User: The target is a PaaI family thioesterase from Ferrovibrio.

Target sequence: MENPATVPAGMKKLQLLAGFLETNGPLWGRLHEDDGLPVMGFRVELRHCNPMQICHGGMLMTFADMLLSFTCGIGAGGRKFMPTIQLSGDYVGPAPLGSWVEGHGRLLRTTRNLAFAEAMITADGAPCLRTSGIMKIPSQETREGNILALFN

Starting binder: SEQFDREYLEAIDEMDEAMTNSDNEELVQQALQLVIQLFQAHRAGDEERFQAVLVEHKAVWAKINS

Modelled complex:
Amino acid sequence: MENPATVPAGMKKLQLLAGFLETNGPLWGRLHEDDGLPVMGFRVELRHCNPMQICHGGMLMTFADMLLSFTCGIGAGGRKFMPTIQLSGDYVGPAPLGSWVEGHGRLLRTTRNLAFAEAMITADGAPCLRTSGIMKIPSQETREGNILALFN
Amino acid sequence: SEQFDREYLEAIDEMDEAMTNSDNEELVQQALQLVIQLFQAHRAGDEERFQAVLVEHKAVWAKINS
Repeated sequence: MENPATVPAGMKKLQLLAGFLETNGPLWGRLHEDDGLPVMGFRVELRHCNPMQICHGGMLMTFADMLLSFTCGIGAGGRKFMPTIQLSGDYVGPAPLGSWVEGHGRLLRTTRNLAFAEAMITADGAPCLRTSGIMKIPSQETREGNILALFN
Repeated sequence: SEQFDREYLEAIDEMDEAMTNSDNEELVQQALQLVIQLFQAHRAGDEERFQAVLVEHKAVWAKINS
């Protein structure tokens, strides 16, 4: 059971499909009022942590992957989930147990086939993961996968 | 610099055109790997690395168009 007081105001629990994030979520999100792009976050719990009670780098990268993919999907106008071609990051600080991890996705460029995005991910406001990535824009239209609805 | 940013955007657009128009999957994959390296070099401000990779990209681009 989640405590609403531990989540910043305006963040909505993202209703993600079952699978990988069922174990490692929940993730929370809203759209930034200035650019309409995702702000996402999660509270570091023990299940996310290494034995030193610091969030695993792999969990931070999983979070970054979702953030950048949704940023590209919303920002490129297709509102579709976009497969990851490249994802990178520099781990510049820890995300300890209990910290609020958050990032605001920024769209760098779109072309017909590619979307480029970045974010600075913070733990309680301190930088922890500088990330960027390239997503594939799907070549054909799909009627499903309106990822914007996840942020309503 | 403006030249640095312009060359970067050109390379991205060339790769994008190749992904749309070329049937040579191997060359398109080579171009994509070079674009990834150009992206990383541009973000780092590493102009020397960028220029070295750009030479390779232009060579692959020329093969795609031949």

Model: All structures and binding changes here are a computational model's predictions, not measurements.

User: What does D13E/F39Y do to the binder?

Model: The modelled interface deteriorates. In the starting design, D13 on helix 1 forms a salt bridge with the target's R109, and F39 on helix 2 lies against the target's L108, F116, S132, G133 and I134. The mutant lengthens the acid and adds a hydroxyl to the ring, but it has no reliable predicted pose, so neither substitution can be singled out. The starting design remains the running best.

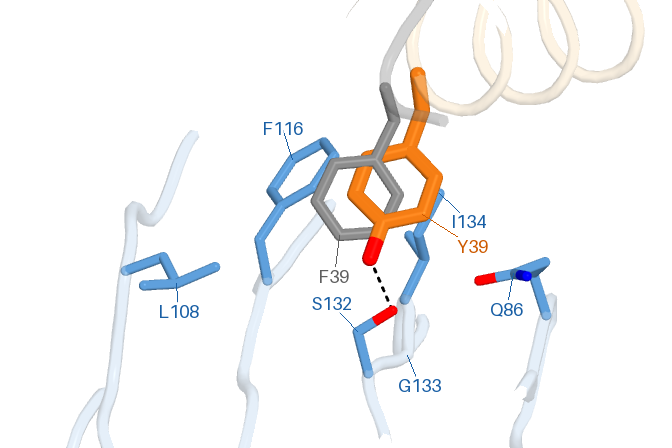
F39Y is shown with target residues including L108, F116 and I134, with the old side chain gray, the new one orange and the target's residues blue. The close-ups each come from a single predicted structure, whose polar contacts are dashed; the description keeps to bonds found in a majority of the models.

User: What about N24D/W61M?

Model: This pair is favored by the calculation and becomes the running best. Binder position 24 is in a loop and 61 is on helix 3, and neither makes a lasting contact with the target before or after. The contacts therefore do not explain the gain.

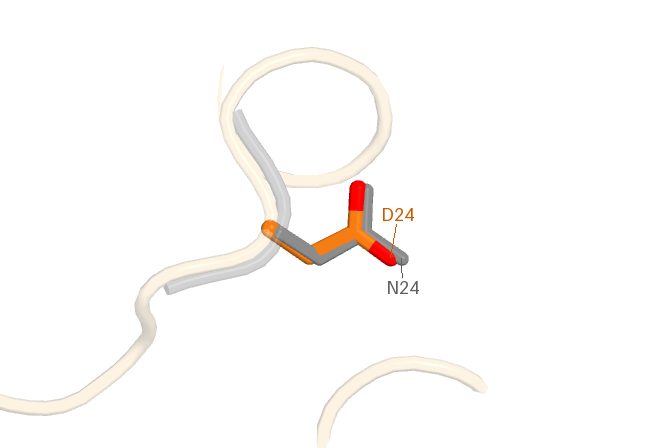
N24D is shown, with no target residue near enough to be drawn.

User: How does M19Q fare?

Model: Predicted affinity falls sharply, so M19 stays. This helix 1 methionine rests against the target's N113, L114 and K136, and the model cannot place the mutant with confidence. Glutamine is similar in length but ends in a polar amide, which suggests that the site prefers a nonpolar side chain against the leucine and the lysine's hydrocarbon stem.

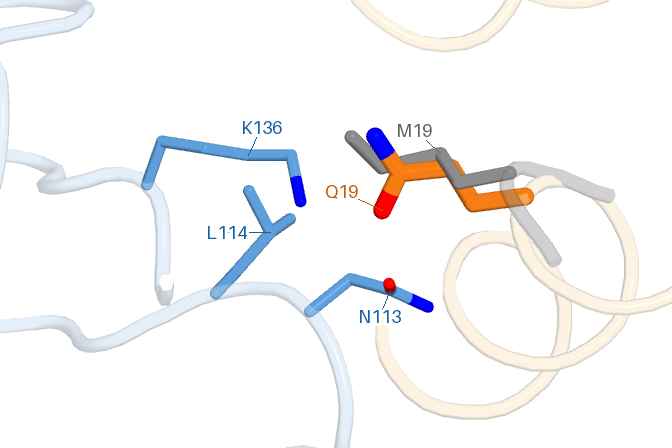
M19Q is shown with the target's N113, L114 and K136.

User: And L32E/Q40P, both on helix 2?

Model: The calculation disfavors the pair, and it is dropped. The binder's L32 only grazes the target's I85, whereas E32 hydrogen-bonds to N113 and leans on L114. P40 presses on the target's Q86, which Q40 merely brushes. The binder's V35 and I36 also gain packing on the target's F116 and I134, respectively.

On helix 1, however, D16 loses its hydrogen bond to the target's T111, its packing on R112 and the hydrogen bond from its own backbone to N113. Those losses may outweigh the gains. A charge beside a leucine and a proline within a helix could each be costly too.

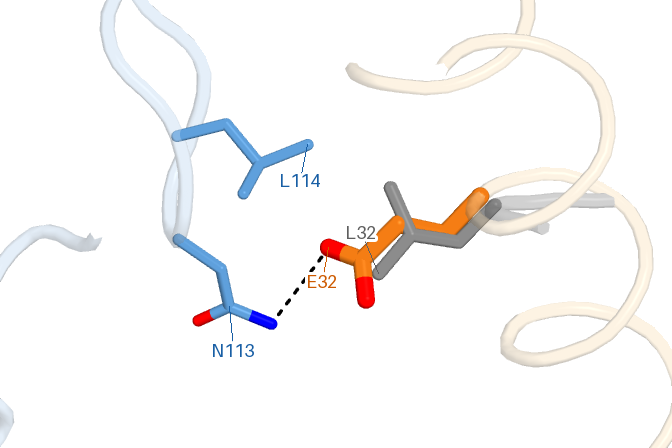
L32E is shown with the target's N113 and L114, with the old binder laid onto the new pose.

User: What happens with L32M/F39Y?

Model: Predicted affinity rises, making this the running best. The binder's M32 settles against the target's I85 and L114, where leucine only skims I85. A longer, flexible nonpolar chain plausibly fills that spot better. Y39 keeps the target's F116 and I134, gives up L108 and G133, and adds packing on Q86 and a hydrogen bond to S132. The credit cannot be divided, but tyrosine can evidently be accommodated here, although the first mutant also carries it.

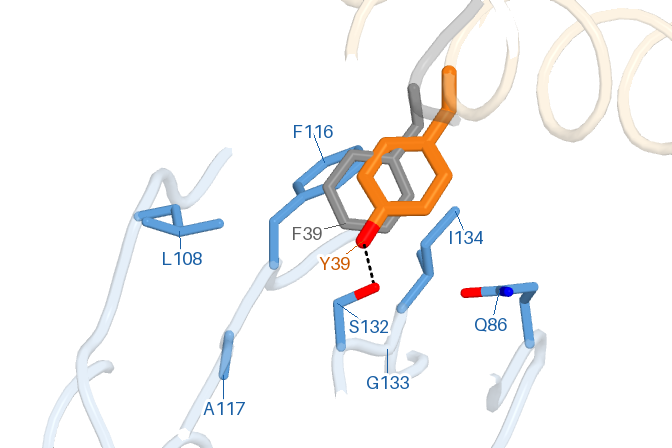
F39Y is shown with target residues including Q86, F116, S132 and I134.

User: What does L9E do?

Model: The modelled interface improves, and E9 joins the running best. On helix 1, L9 simply lies against the target's R109. Glutamate preserves that packing and adds a salt bridge, while the binder's I12 also comes into contact with R109. The likely benefit is that glutamate suits both parts of an arginine, its hydrocarbon stem and its charged tip.

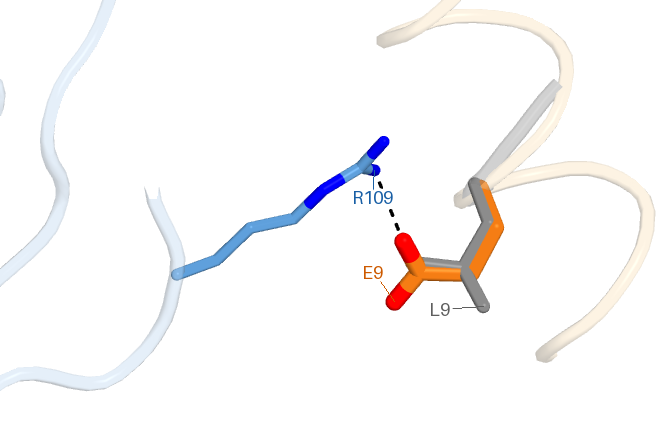
L9E is shown with the target's R109.

User: How about I36V/Q40N/R43H?

Model: This mutant is strongly disfavored by the calculation and is not kept. All the substitutions are on helix 2. The binder's R43 forms a salt bridge with the target's E118 and a hydrogen bond with S132, but the shorter, mostly neutral histidine holds no steady contact. V36 retains the target's Q86 and loses I85, and the binder's M32 and D16 lose their packing on L114 and R112, respectively.

A new hydrogen bond from N40 to the target's Q86 and packing of V35 on L114 do not compensate. The lost salt bridge is a plausible cause, though it is not isolated.

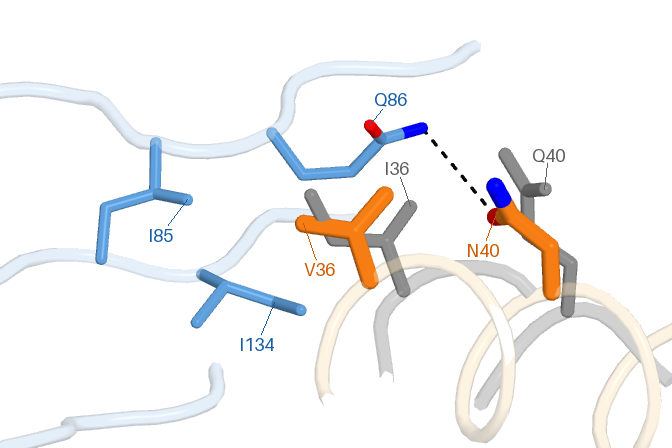
I36V and Q40N are shown with the target's I85, Q86 and I134.

User: And E17D?

Model: Predicted affinity is essentially unchanged, so the running best keeps E17. Neither acid at this helix 1 position engages the target consistently, which may be why shortening it matters so little.

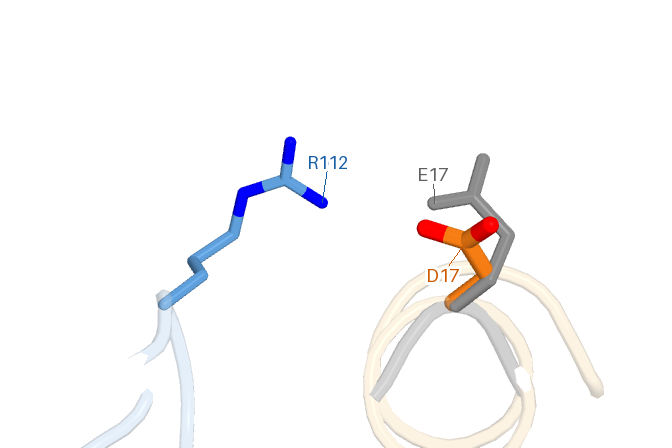
E17D is shown with the target's R112.

User: What comes of I12A/M32A/I36T?

Model: The modelled interface deteriorates severely, and the mutant is discarded. In the running best, I12 covers the target's R109 and F116, M32 covers I85 and L114, and I36 covers I85 and Q86. Each replacement is smaller, and threonine is also more polar. No dependable pose emerges, probably because so much nonpolar surface is removed from helices 1 and 2 at once.

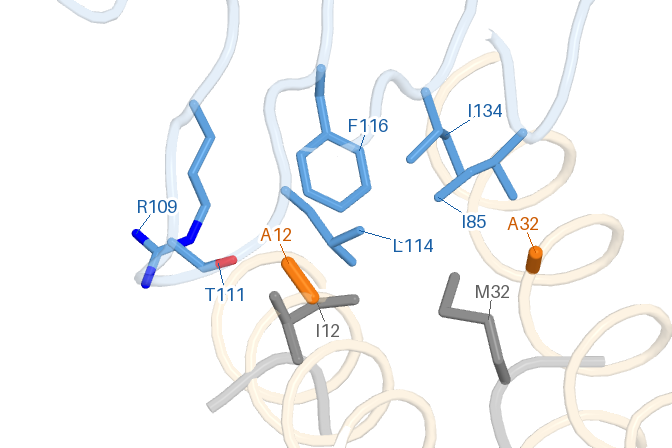
I12A and M32A are shown with target residues including I85, R109, L114 and F116.

User: What about E9D/E17L?

Model: The calculation is about indifferent, and the running best stands. The binder's D9 keeps the salt bridge to the target's R109, trading glutamate's packing for a backbone hydrogen bond. L17, like E17, has no persistent target contact. This suggests that charge matters more than length at position 9.

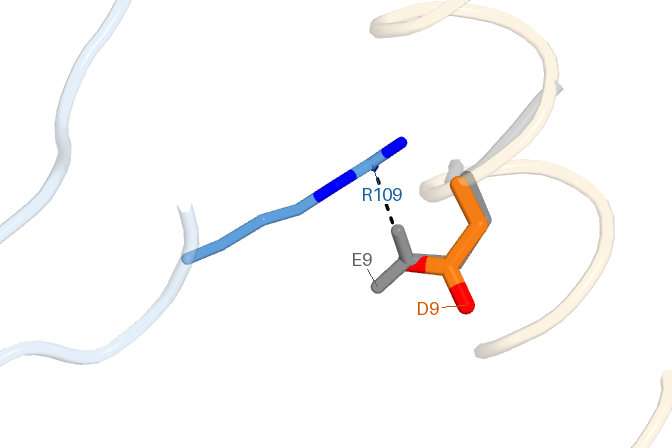
E9D is shown with the target's R109.

User: How does I12F/T20M do?

Model: Predicted affinity drops steeply, so both original residues stay. The binder's I12 sits against the target's R109 and F116, while T20 touches R112 and hydrogen-bonds to N113. Phenylalanine may crowd the first site, and methionine lacks threonine's hydroxyl for the second. These remain guesses, since the mutant's placement is uncertain.

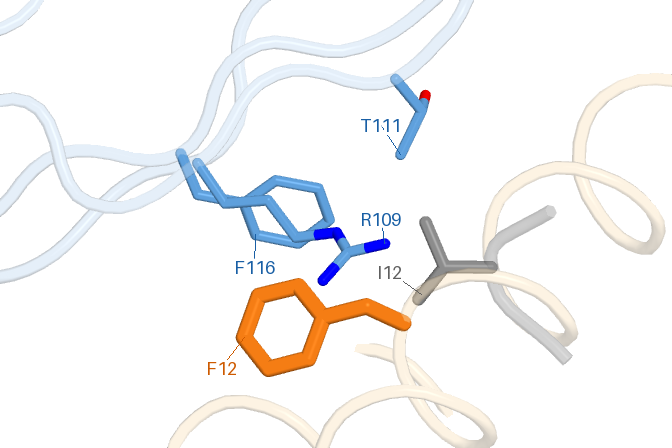
I12F is shown with the target's R109, T111 and F116.

User: And Y8S/E17L/T20Q?

Model: The calculation heavily disfavors it, and nothing is carried forward. Again there is no trustworthy pose to inspect. Beforehand, the binder's Y8 only brushes the target's F116, and E17L has already appeared in a neutral mutant. Suspicion therefore falls on T20, whose short polar side chain may fit the target's R112 and N113 better than a longer one. Losing the Y8 ring could also contribute.

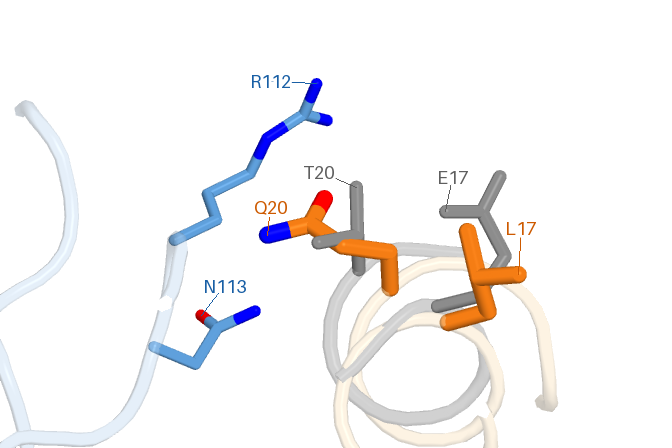
T20Q and E17L are shown with the target's R112 and N113.

User: What does E17D/Y39F/H57F give?

Model: The modelled interface improves, and all of these substitutions enter the running best. Back as phenylalanine, binder residue 39 gives up the hydrogen bond to the target's S132 and the contact with Q86, and again packs across L108, F116, S132, G133 and I134. The binder's R43 gains packing on E118, while I12 loses it on R109.

Neither D17 nor position 57 on helix 3 holds a target contact, and E17D alone is neutral. The ring's fit on this largely nonpolar patch is a reasonable explanation, but an indirect effect of H57F cannot be excluded.

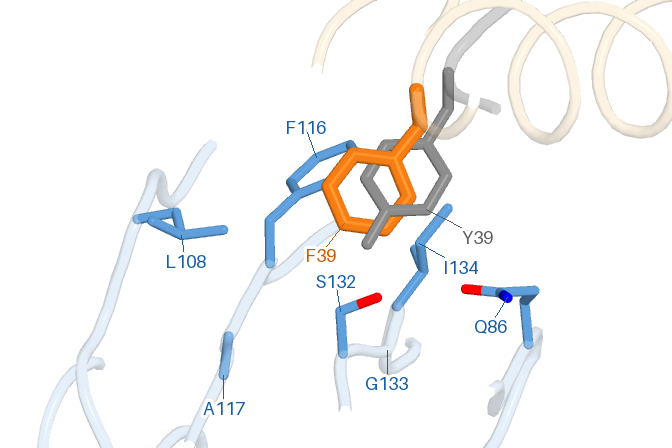
Y39F is shown with target residues including L108, F116, S132, G133 and I134.

User: What about I36N?

Model: Predicted affinity falls, so I36 is retained. Asparagine still touches the target's Q86 and adds I134. Elsewhere, the binder's V35 reaches the target's F116 and Q40 hydrogen-bonds to S132, while F39 loses G133. The new contacts do not account for the decline. It may reflect the cost of partly burying an amide, or asparagine's poorer fit in a helix.

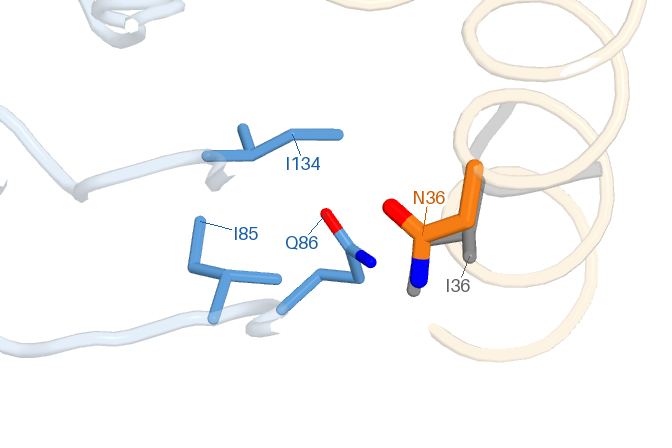
I36N is shown with the target's I85, Q86 and I134.

User: How does M19Q/F39Y/R43E turn out?

Model: The modelled interface deteriorates greatly, and the mutant is set aside. The binder's Q19 keeps the target's N113 and L114 but loses K136. Y39 again exchanges L108 and G133 for Q86 and a hydrogen bond to S132. E43 only grazes S132, and it replaces the salt bridge to the target's E118 with a like charge.

New salt bridges from the binder's D16 and D17 to the target's R112 do not rescue it. M19Q is very damaging alone, so the charge reversal's share is unknown.

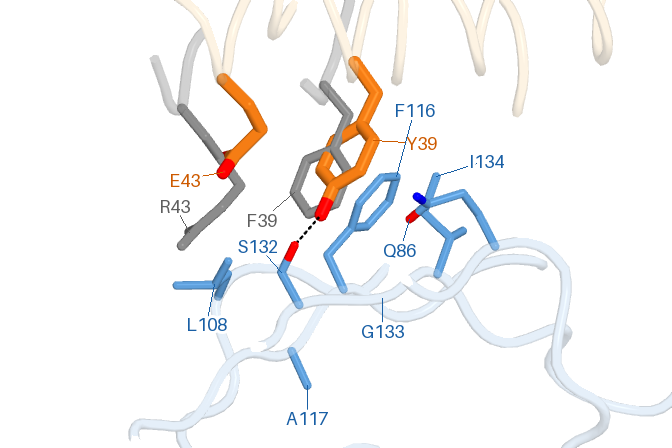
F39Y and R43E are shown with target residues including Q86, F116, S132 and I134.

User: And Q40K?

Model: Predicted affinity holds about level, and Q40 stays. The binder's glutamine lightly touches the target's Q86 and S88, whereas lysine rests on Q86 without forming a salt bridge. The position seems to be peripheral.

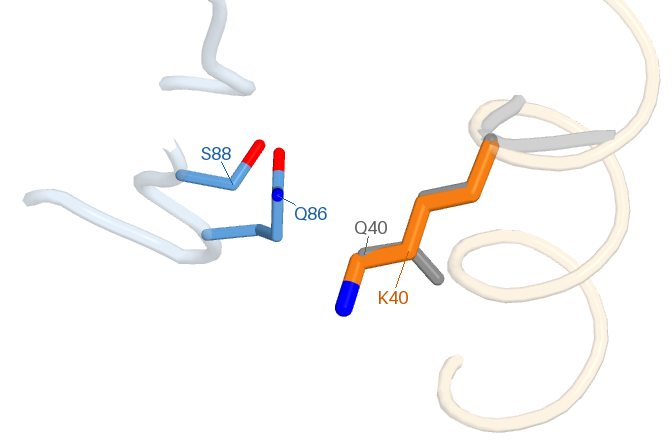
Q40K is shown with the target's Q86 and S88.

User: Which design is best overall, and what does this target want?

Model: The best carries L9E/E17D/N24D/L32M/W61M/H57F, with F39 restored. Its predicted affinity is far above the starting design's, and its interface is modelled with confidence.

Final binder: SEQFDREYEEAIDEMDDAMTNSDDEELVQQAMQLVIQLFQAHRAGDEERFQAVLVEFKAVMAKINS

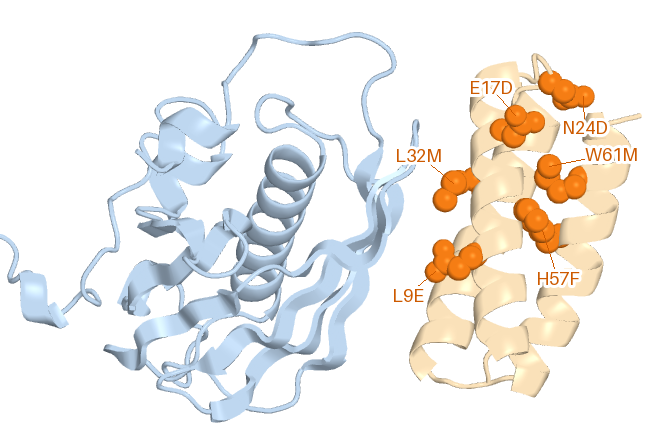
The whole final complex is shown with the target pale blue, the binder pale orange and the side chains that differ from the start as orange spheres.

On binder helix 1, the predictions favor an acid at position 9, joining D13 at the target's R109, and a medium-sized nonpolar I12 against F116. They favor keeping D16 and T20, short polar residues that hydrogen-bond to the target's T111 to N113 loop, and the nonpolar M19 against L114 and K136.

On helix 2, they favor M32 across the target's I85, L114 and I134, a nonpolar I36 against Q86, and a positive R43 opposite E118. Position 39 suits an aromatic ring on the patch around the target's F116 and I134, with phenylalanine tentatively preferred. Binder positions 17 and 40 tolerate some variation, and any benefit from 24, 57 and 61 is unexplained.

The predictions argue most directly against polar amides at binder positions 19 and 36. From combined substitutions, they also caution against shrinking the nonpolar contacts, enlarging I12 or T20, putting a charge at 32 or a proline at 40, and removing the positive charge at 43.